# Nanobody substitutions against ribonuclease VapC

Target, ribonuclease VapC from Rhizobiaceae: MIILDTNVVSEPLRKMPSERVLAWLDAQPAEALYLTTITAAEILSGMAIMPDGRRKDTLREALEHLLSTVFRGRILPFDMQAAREFAVISQKAREKGAGVGLADAQIAAIAVATGFSVATRDVTPFTASGLHVINPWTA

Starting nanobody binder, numbered sequentially: EVQLVESGGGLVQAGGSLGLSCSASGLIFGISLMGWYRQAPGKQREFVARITPLGDTNYADTVKGRFTISRDNAKNTVYLQMNSLKPEDTAVYYCSSRELNGRSYWGQGTLVTVSS

The predicted pose of the binder on its target:
Amino acid sequence: MIILDTNVVSEPLRKMPSERVLAWLDAQPAEALYLTTITAAEILSGMAIMPDGRRKDTLREALEHLLSTVFRGRILPFDMQAAREFAVISQKAREKGAGVGLADAQIAAIAVATGFSVATRDVTPFTASGLHVINPWTA
Amino acid sequence: EVQLVESGGGLVQAGGSLGLSCSASGLIFGISLMGWYRQAPGKQREFVARITPLGDTNYADTVKGRFTISRDNAKNTVYLQMNSLKPEDTAVYYCSSRELNGRSYWGQGTLVTVSS
């Protein structure tokens, strides 16, 4: 079971999607791929700030399909188990003097709480938490 | 069931032009990532062009400036206009589709032969 970080989920929607990332996504069983509500919030917020028009409307339709159909039943919440893991992750990062972004720490906490792997372009925040991390750009 | 049907392939002289089309059904076309790939005899399939649901286009370096991908969402069709064709462009051309983080689907291909 693999949690897709925001950069992986967004890749097919970018102007110049990486062929390597698209091929990696094709190779995965669809039922093994998960999102988090953290990633959902990031992609919906990114769409919300777009200028009104046809491009925003197309993205809205694409995101509705992504969240309601493609990942139905596979969007993990930031719950109390994740909150407890987040406290541990944040304390360890402070001890090492490492800055970890809030969203990355929350996704890492969900991954630790579920025992899932993480797919991301930026592996450093997640490997520090003892997670199995996959970089689809190099895998 | 997703179906992609390519058309427009044929024999053309070097320096000539040819237009390919791909009709899609069984998918939500307006949010699909559409593309063209090609496979020459004895070679691996290679990327040619892609058009995102938002209309952004990408091209392989070998075809930039000569090929143009476009889409018509009303007709569920993607196009590849090929200009200044070279013998090296000879291949079977495949239409591809992907619904975001879903699997890719492929057409059966259409043969393009560029004679010198």

All structures were computer models, and all binding effects were predicted from them rather than measured.

## Candidate 1: glycine 55 to aspartate

Relative to the starting design, this substitution made the nanobody a better predicted binder. Neither residue at this CDR2 position touched the target steadily, so the contacts did not explain the gain. The candidate became the current lead.

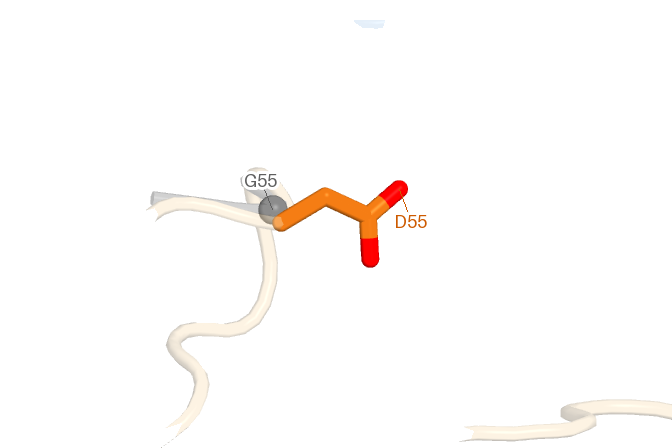
Glycine 55 to aspartate, old residue gray and new orange, with no target residue (blue in other close-ups) near enough to draw. These views use one predicted model apiece and draw its polar contacts as dashes; the discussion ignores those that don't recur across predictions.

## Candidate 2: glycine 30 to serine

This CDR1 substitution was flagged as making little difference to predicted affinity. Glycine only grazed target Thr58, and serine grazed Thr58 and Glu61, apparently too lightly to matter. Gly30 stayed.

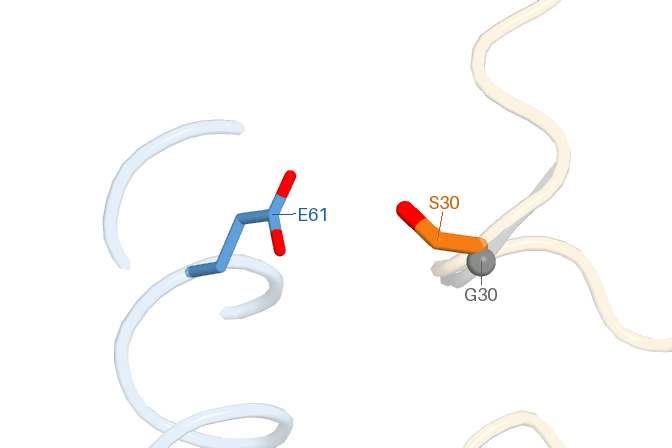
Glycine 30 to serine, with target Glu61.

## Candidate 3: isoleucine 31 to serine

The predicted outcome was a large loss of affinity. In CDR1, Ile31 lay against Glu61, Ala62 and His65 on a target helix, whereas serine reached only Ala62. The small polar side chain probably left too much of that surface uncovered. Ile31 was retained.

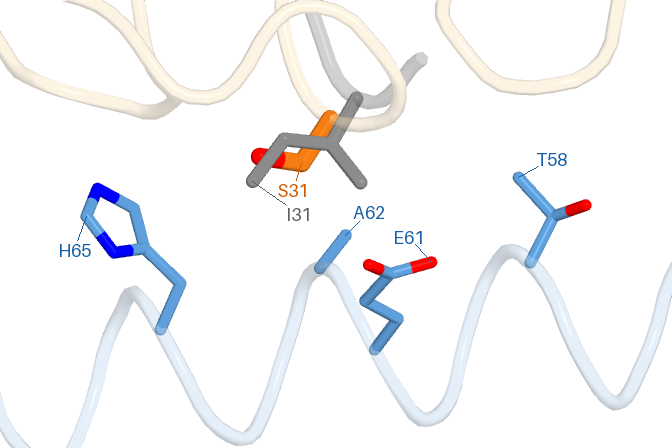
Isoleucine 31 to serine, with target Thr58, Glu61, Ala62 and His65.

## Candidate 4: asparagine 58 to leucine

According to the structural model, this substitution sharply decreased binding. In CDR2, Asn58 hydrogen-bonded to the backbone of target Lys15 and touched Met16. Leucine's side chain cannot form that bond, a plausible cause, although the candidate could not be placed reliably on the target. Asn58 stayed.

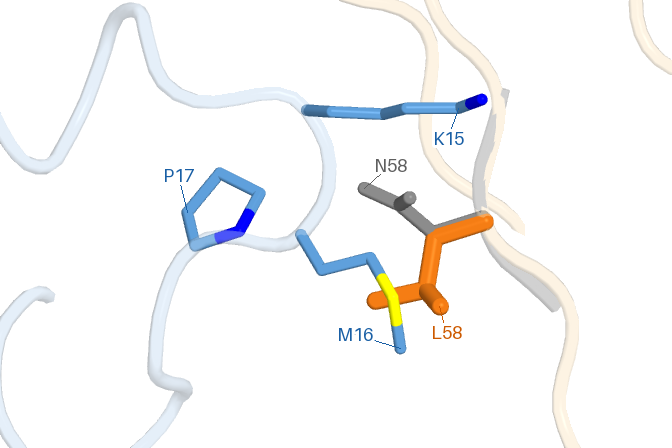
Asparagine 58 to leucine, with target Lys15, Met16 and Pro17.

## Candidate 5: proline 53 to leucine

Compared with the current lead, this candidate was a better predicted binder. Proline in CDR2 scarcely reached target Thr58, while leucine rested against both Thr58 and Leu13. The added nonpolar contact probably outweighed losses elsewhere, including binder Arg98's salt bridge to target Asp26. Leu53 was carried forward.

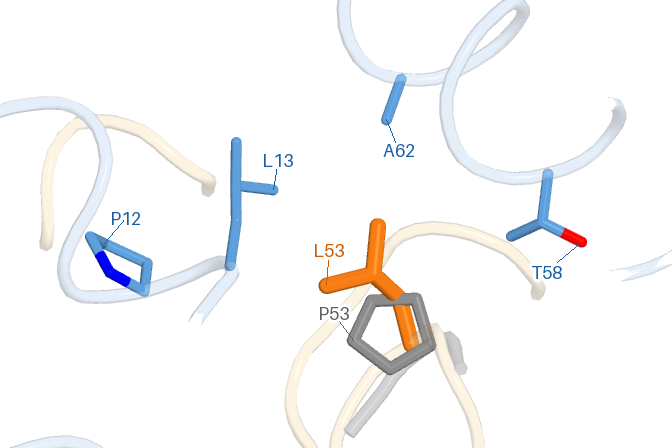
Proline 53 to leucine, with target Pro12, Leu13, Thr58 and Ala62.

## Candidate 6: glutamate 99 to phenylalanine

The prediction flagged this CDR3 substitution as roughly neutral for affinity. Glutamate had no consistent partner, while phenylalanine met target Ala62, His65, Leu66 and Val70. Changes nearby may have offset this, as binder Arg98 lost its hydrogen bond to the backbone of target Leu22. The current lead was unchanged.

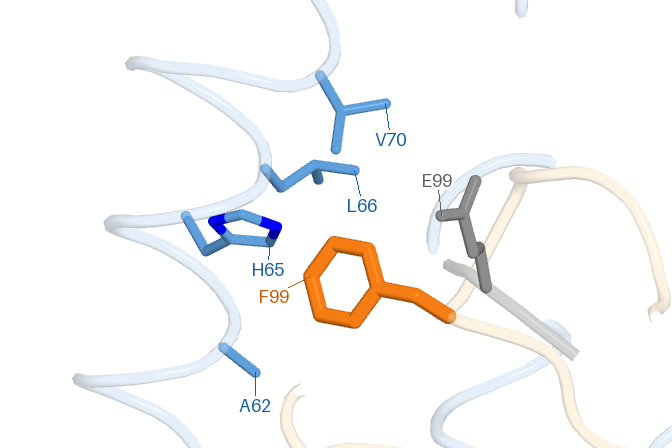
Glutamate 99 to phenylalanine, with target Ala62, His65, Leu66 and Val70.

## Candidate 7: asparagine 101 to tyrosine

The computed outcome was a loss of affinity. In CDR3, asparagine touched target Val70 and Phe71. Tyrosine reached target Leu4, Val9, Pro12, Leu25, Leu66 and Phe71, and hydrogen-bonded to the Val9 backbone. Its bulk or polar hydroxyl may have suited this hydrophobic pocket poorly, and it was not adopted.

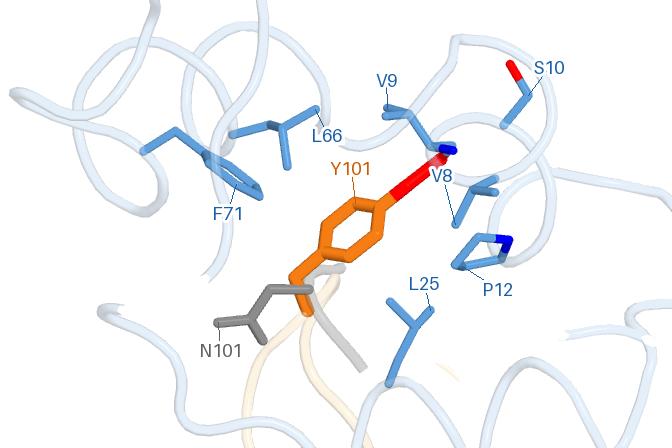
Asparagine 101 to tyrosine, with target residues including Val9, Pro12, Leu25 and Phe71.

## Candidate 8: leucine 33 to tyrosine

In the model, this CDR1 substitution greatly decreased binding. Tyrosine kept leucine's contact with target Pro12 and added Pro17, but binder Thr52 lost Pro17 and binder Leu53 lost target Thr58. The ring probably crowded its CDR2 neighbors. Leu33 stayed.

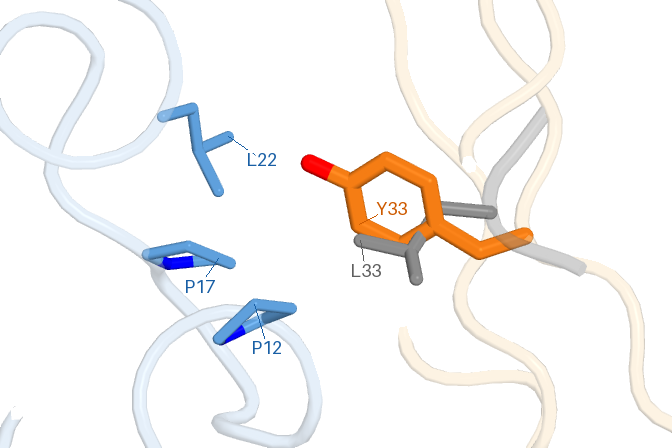
Leucine 33 to tyrosine, with target Pro12, Pro17 and Leu22.

## Candidate 9: arginine 98 to glycine

Relative to the current lead, this substitution gave a poorer predicted binder. In CDR3, Arg98 formed a salt bridge with target Glu19, touched Leu22 and hydrogen-bonded to its backbone. Glycine merely brushed Glu19, and the nanobody shifted on the target, suggesting that arginine had anchored it. Arg98 was retained.

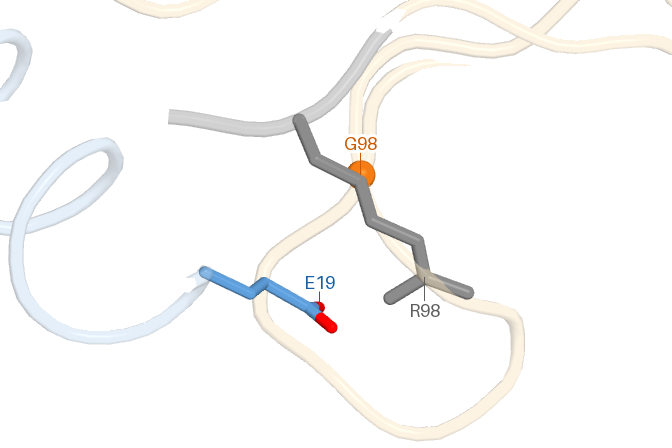
Arginine 98 to glycine, with target Glu19 and the old binder overlaid on the new pose.

## Candidate 10: glycine 30 to glutamate and aspartate 56 to arginine

This pair was flagged for a predicted affinity loss. Glu30 replaced a nearly contact-free glycine with a negative charge near target Glu61. In CDR2, Arg56 gave up aspartate's salt bridge to target Arg55 and placed positive charge beside Arg55 and Lys15. Either repulsion could have contributed, and neither substitution was kept.

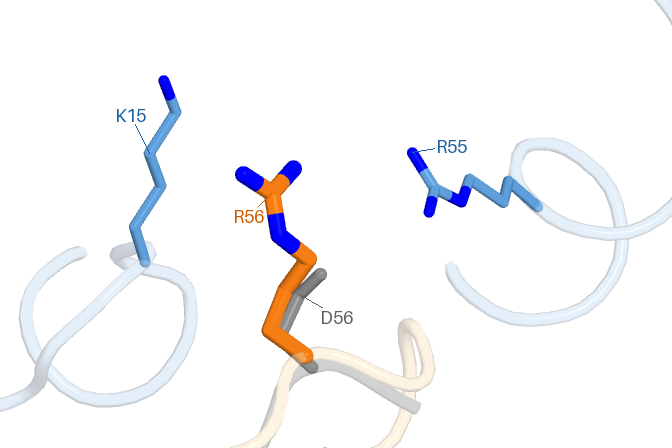
Aspartate 56 to arginine, with target Lys15 and Arg55.

## Candidate 11: isoleucine 31 to histidine and leucine 53 to tyrosine

The predicted result was a steep drop in affinity. His31 kept isoleucine's partners, and Tyr53 kept leucine's while adding target Leu59 and Ala62. The contacts did not explain the drop, and neither substitution could be singled out. Both were discarded.

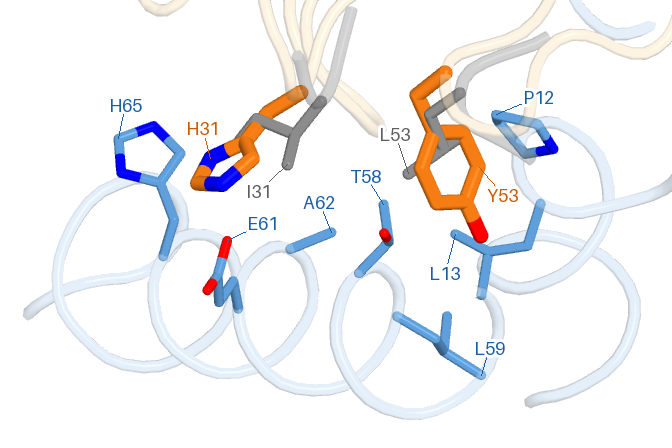
Isoleucine 31 to histidine and leucine 53 to tyrosine, with target residues including Leu13, Leu59, Ala62 and His65.

## Candidate 12: threonine 52 to isoleucine

According to the model, this CDR2 substitution strongly reduced binding. Threonine sat against target Pro17, whereas isoleucine only skimmed Leu13, Arg14 and Lys15. Binder Arg50 and Asn58 also lost their hydrogen bonds to this target loop's backbone, suggesting that the larger side chain disturbed a close fit. Thr52 stayed.

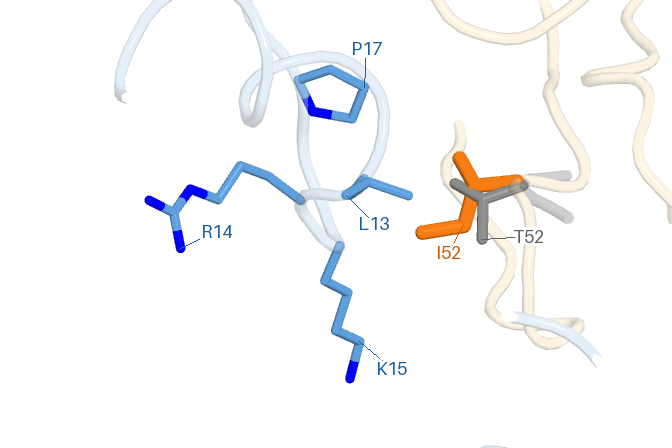
Threonine 52 to isoleucine, with target Leu13, Arg14, Lys15 and Pro17.

## Candidate 13: isoleucine 28 to leucine

Against the current lead, this candidate was predicted to be a roughly equivalent binder. Both CDR1 side chains leaned on target His65, a contact that apparently tolerated either branching pattern. Ile28 remained.

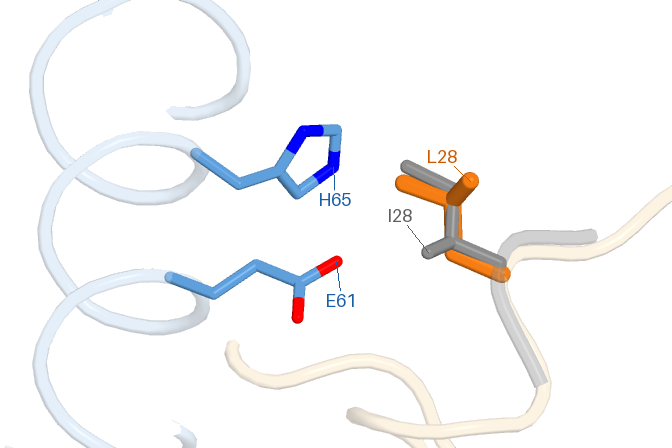
Isoleucine 28 to leucine, with target Glu61 and His65.

## Candidate 14: leucine 53 to alanine and leucine 100 to tyrosine

The prediction flagged an affinity loss for this pair. Ala53 lost target Leu13 and hardly reached Thr58. In CDR3, Tyr100 kept target Ala62 and Leu66 and added Pro12, Leu13, Leu63 and a hydrogen bond to the Val9 backbone. Lost contact at 53 or crowding at 100 could have been responsible. Both leucines stayed.

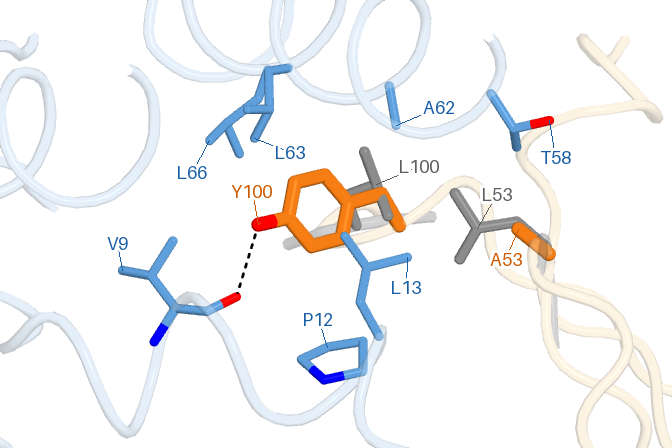
Leucine 53 to alanine and leucine 100 to tyrosine, with target residues including Val9, Leu13, Thr58 and Leu66.

## Candidate 15: leucine 100 to phenylalanine and arginine 103 to valine

The computed outcome of these CDR3 substitutions was lower affinity. Phe100 added target Val9, Pro12, Leu13 and Leu63 to leucine's contacts. Position 103 went from grazing target Asp26 to grazing Ala30, and binder Ser104 lost its backbone hydrogen bond to Asp26. Either substitution might have distorted the loop, and neither was kept.

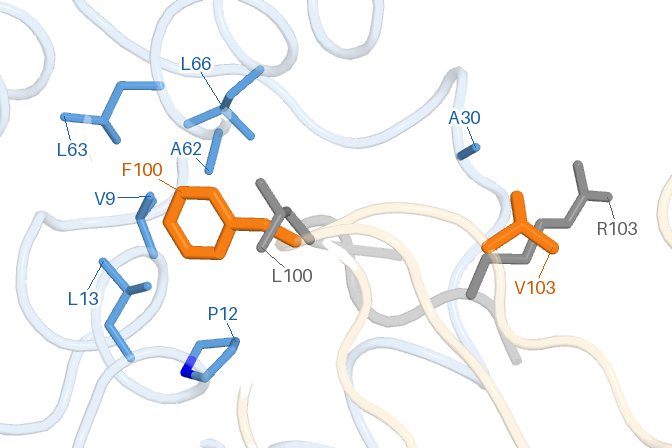
Leucine 100 to phenylalanine and arginine 103 to valine, with target residues including Val9, Leu13, Ala30 and Leu66.

## Candidate 16: asparagine 101 to valine

In the structural model, this substitution increased binding. Where asparagine had touched target Val70 and Phe71, valine nestled among Leu4, Val9, Pro12, Leu25, Leu66 and Phe71. Tyrosine had reached the same residues and fared worse, so a compact, nonpolar shape was probably what counted. Val101 joined the current lead.

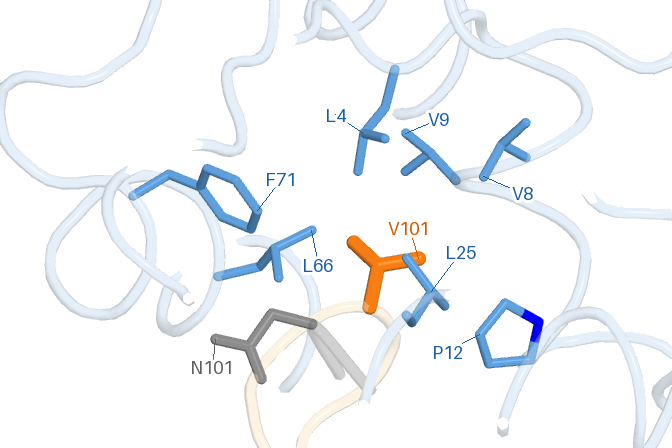
Asparagine 101 to valine, with target residues including Leu4, Val9, Leu25 and Phe71.

## Candidate 17: leucine 54 to phenylalanine and glutamate 99 to phenylalanine

Relative to the current lead, this pair gave a better predicted binder. In CDR2, Phe54 lost a backbone hydrogen bond to target Arg55 but still touched Arg55 and Thr58, and added Leu13 and Leu59. Phe99 traded a hydrogen bond to target His65 for contact with Ala62, His65, Leu66 and Val70. Phe99 alone had been neutral in an earlier lead, hinting that the gain depended on Phe54 or the combination. Both were kept.

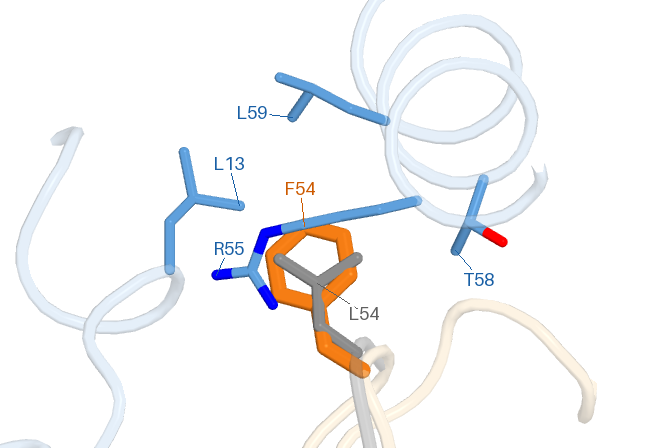
Leucine 54 to phenylalanine, with target Leu13, Arg55, Thr58 and Leu59.

## The final design and what the predictions favored

Candidate 17 was the best overall, carrying Leu53, Phe54, Asp55, Phe99 and Val101. It had a confidently modelled interface and was predicted to bind far better than the starting design.

Final sequence: EVQLVESGGGLVQAGGSLGLSCSASGLIFGISLMGWYRQAPGKQREFVARITLFDDTNYADTVKGRFTISRDNAKNTVYLQMNSLKPEDTAVYYCSSRFLVGRSYWGQGTLVTVSS

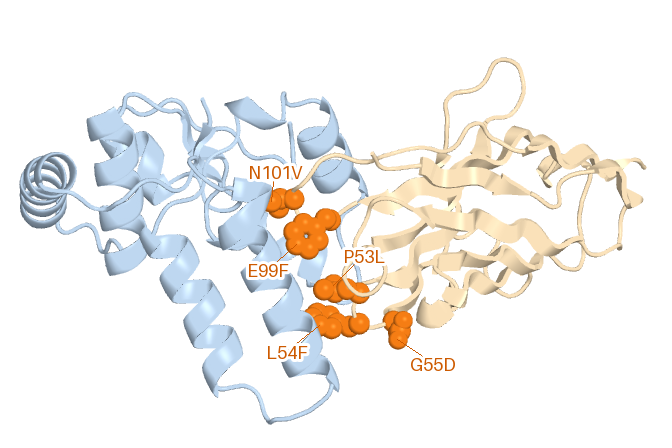
The final complex, target pale blue and binder pale orange, with substituted side chains as orange spheres.

The predictions favored well-fitted nonpolar side chains against the target's helices: Ile31, Leu53 and Leu100, the pair Phe54 and Phe99, and a compact Val101 in the hydrophobic pocket. They also favored keeping polar anchors, notably Asn58 at the backbone of target Lys15 and Arg98 near target Glu19 and Asp26. Binder Tyr37 and Arg50 also engaged Glu19, and binder Ser104 engaged Asp26, although these positions were never varied.

The predictions argued against shrinking binder positions 31 or 98, enlarging Leu33 or Thr52, and placing tyrosine at 101. Less certainly, because the substitutions came in pairs, they disfavored aromatic rings at 100 and like charges facing the target at 30 or 56. Extra contacts appeared to help only when the side chain suited the available space.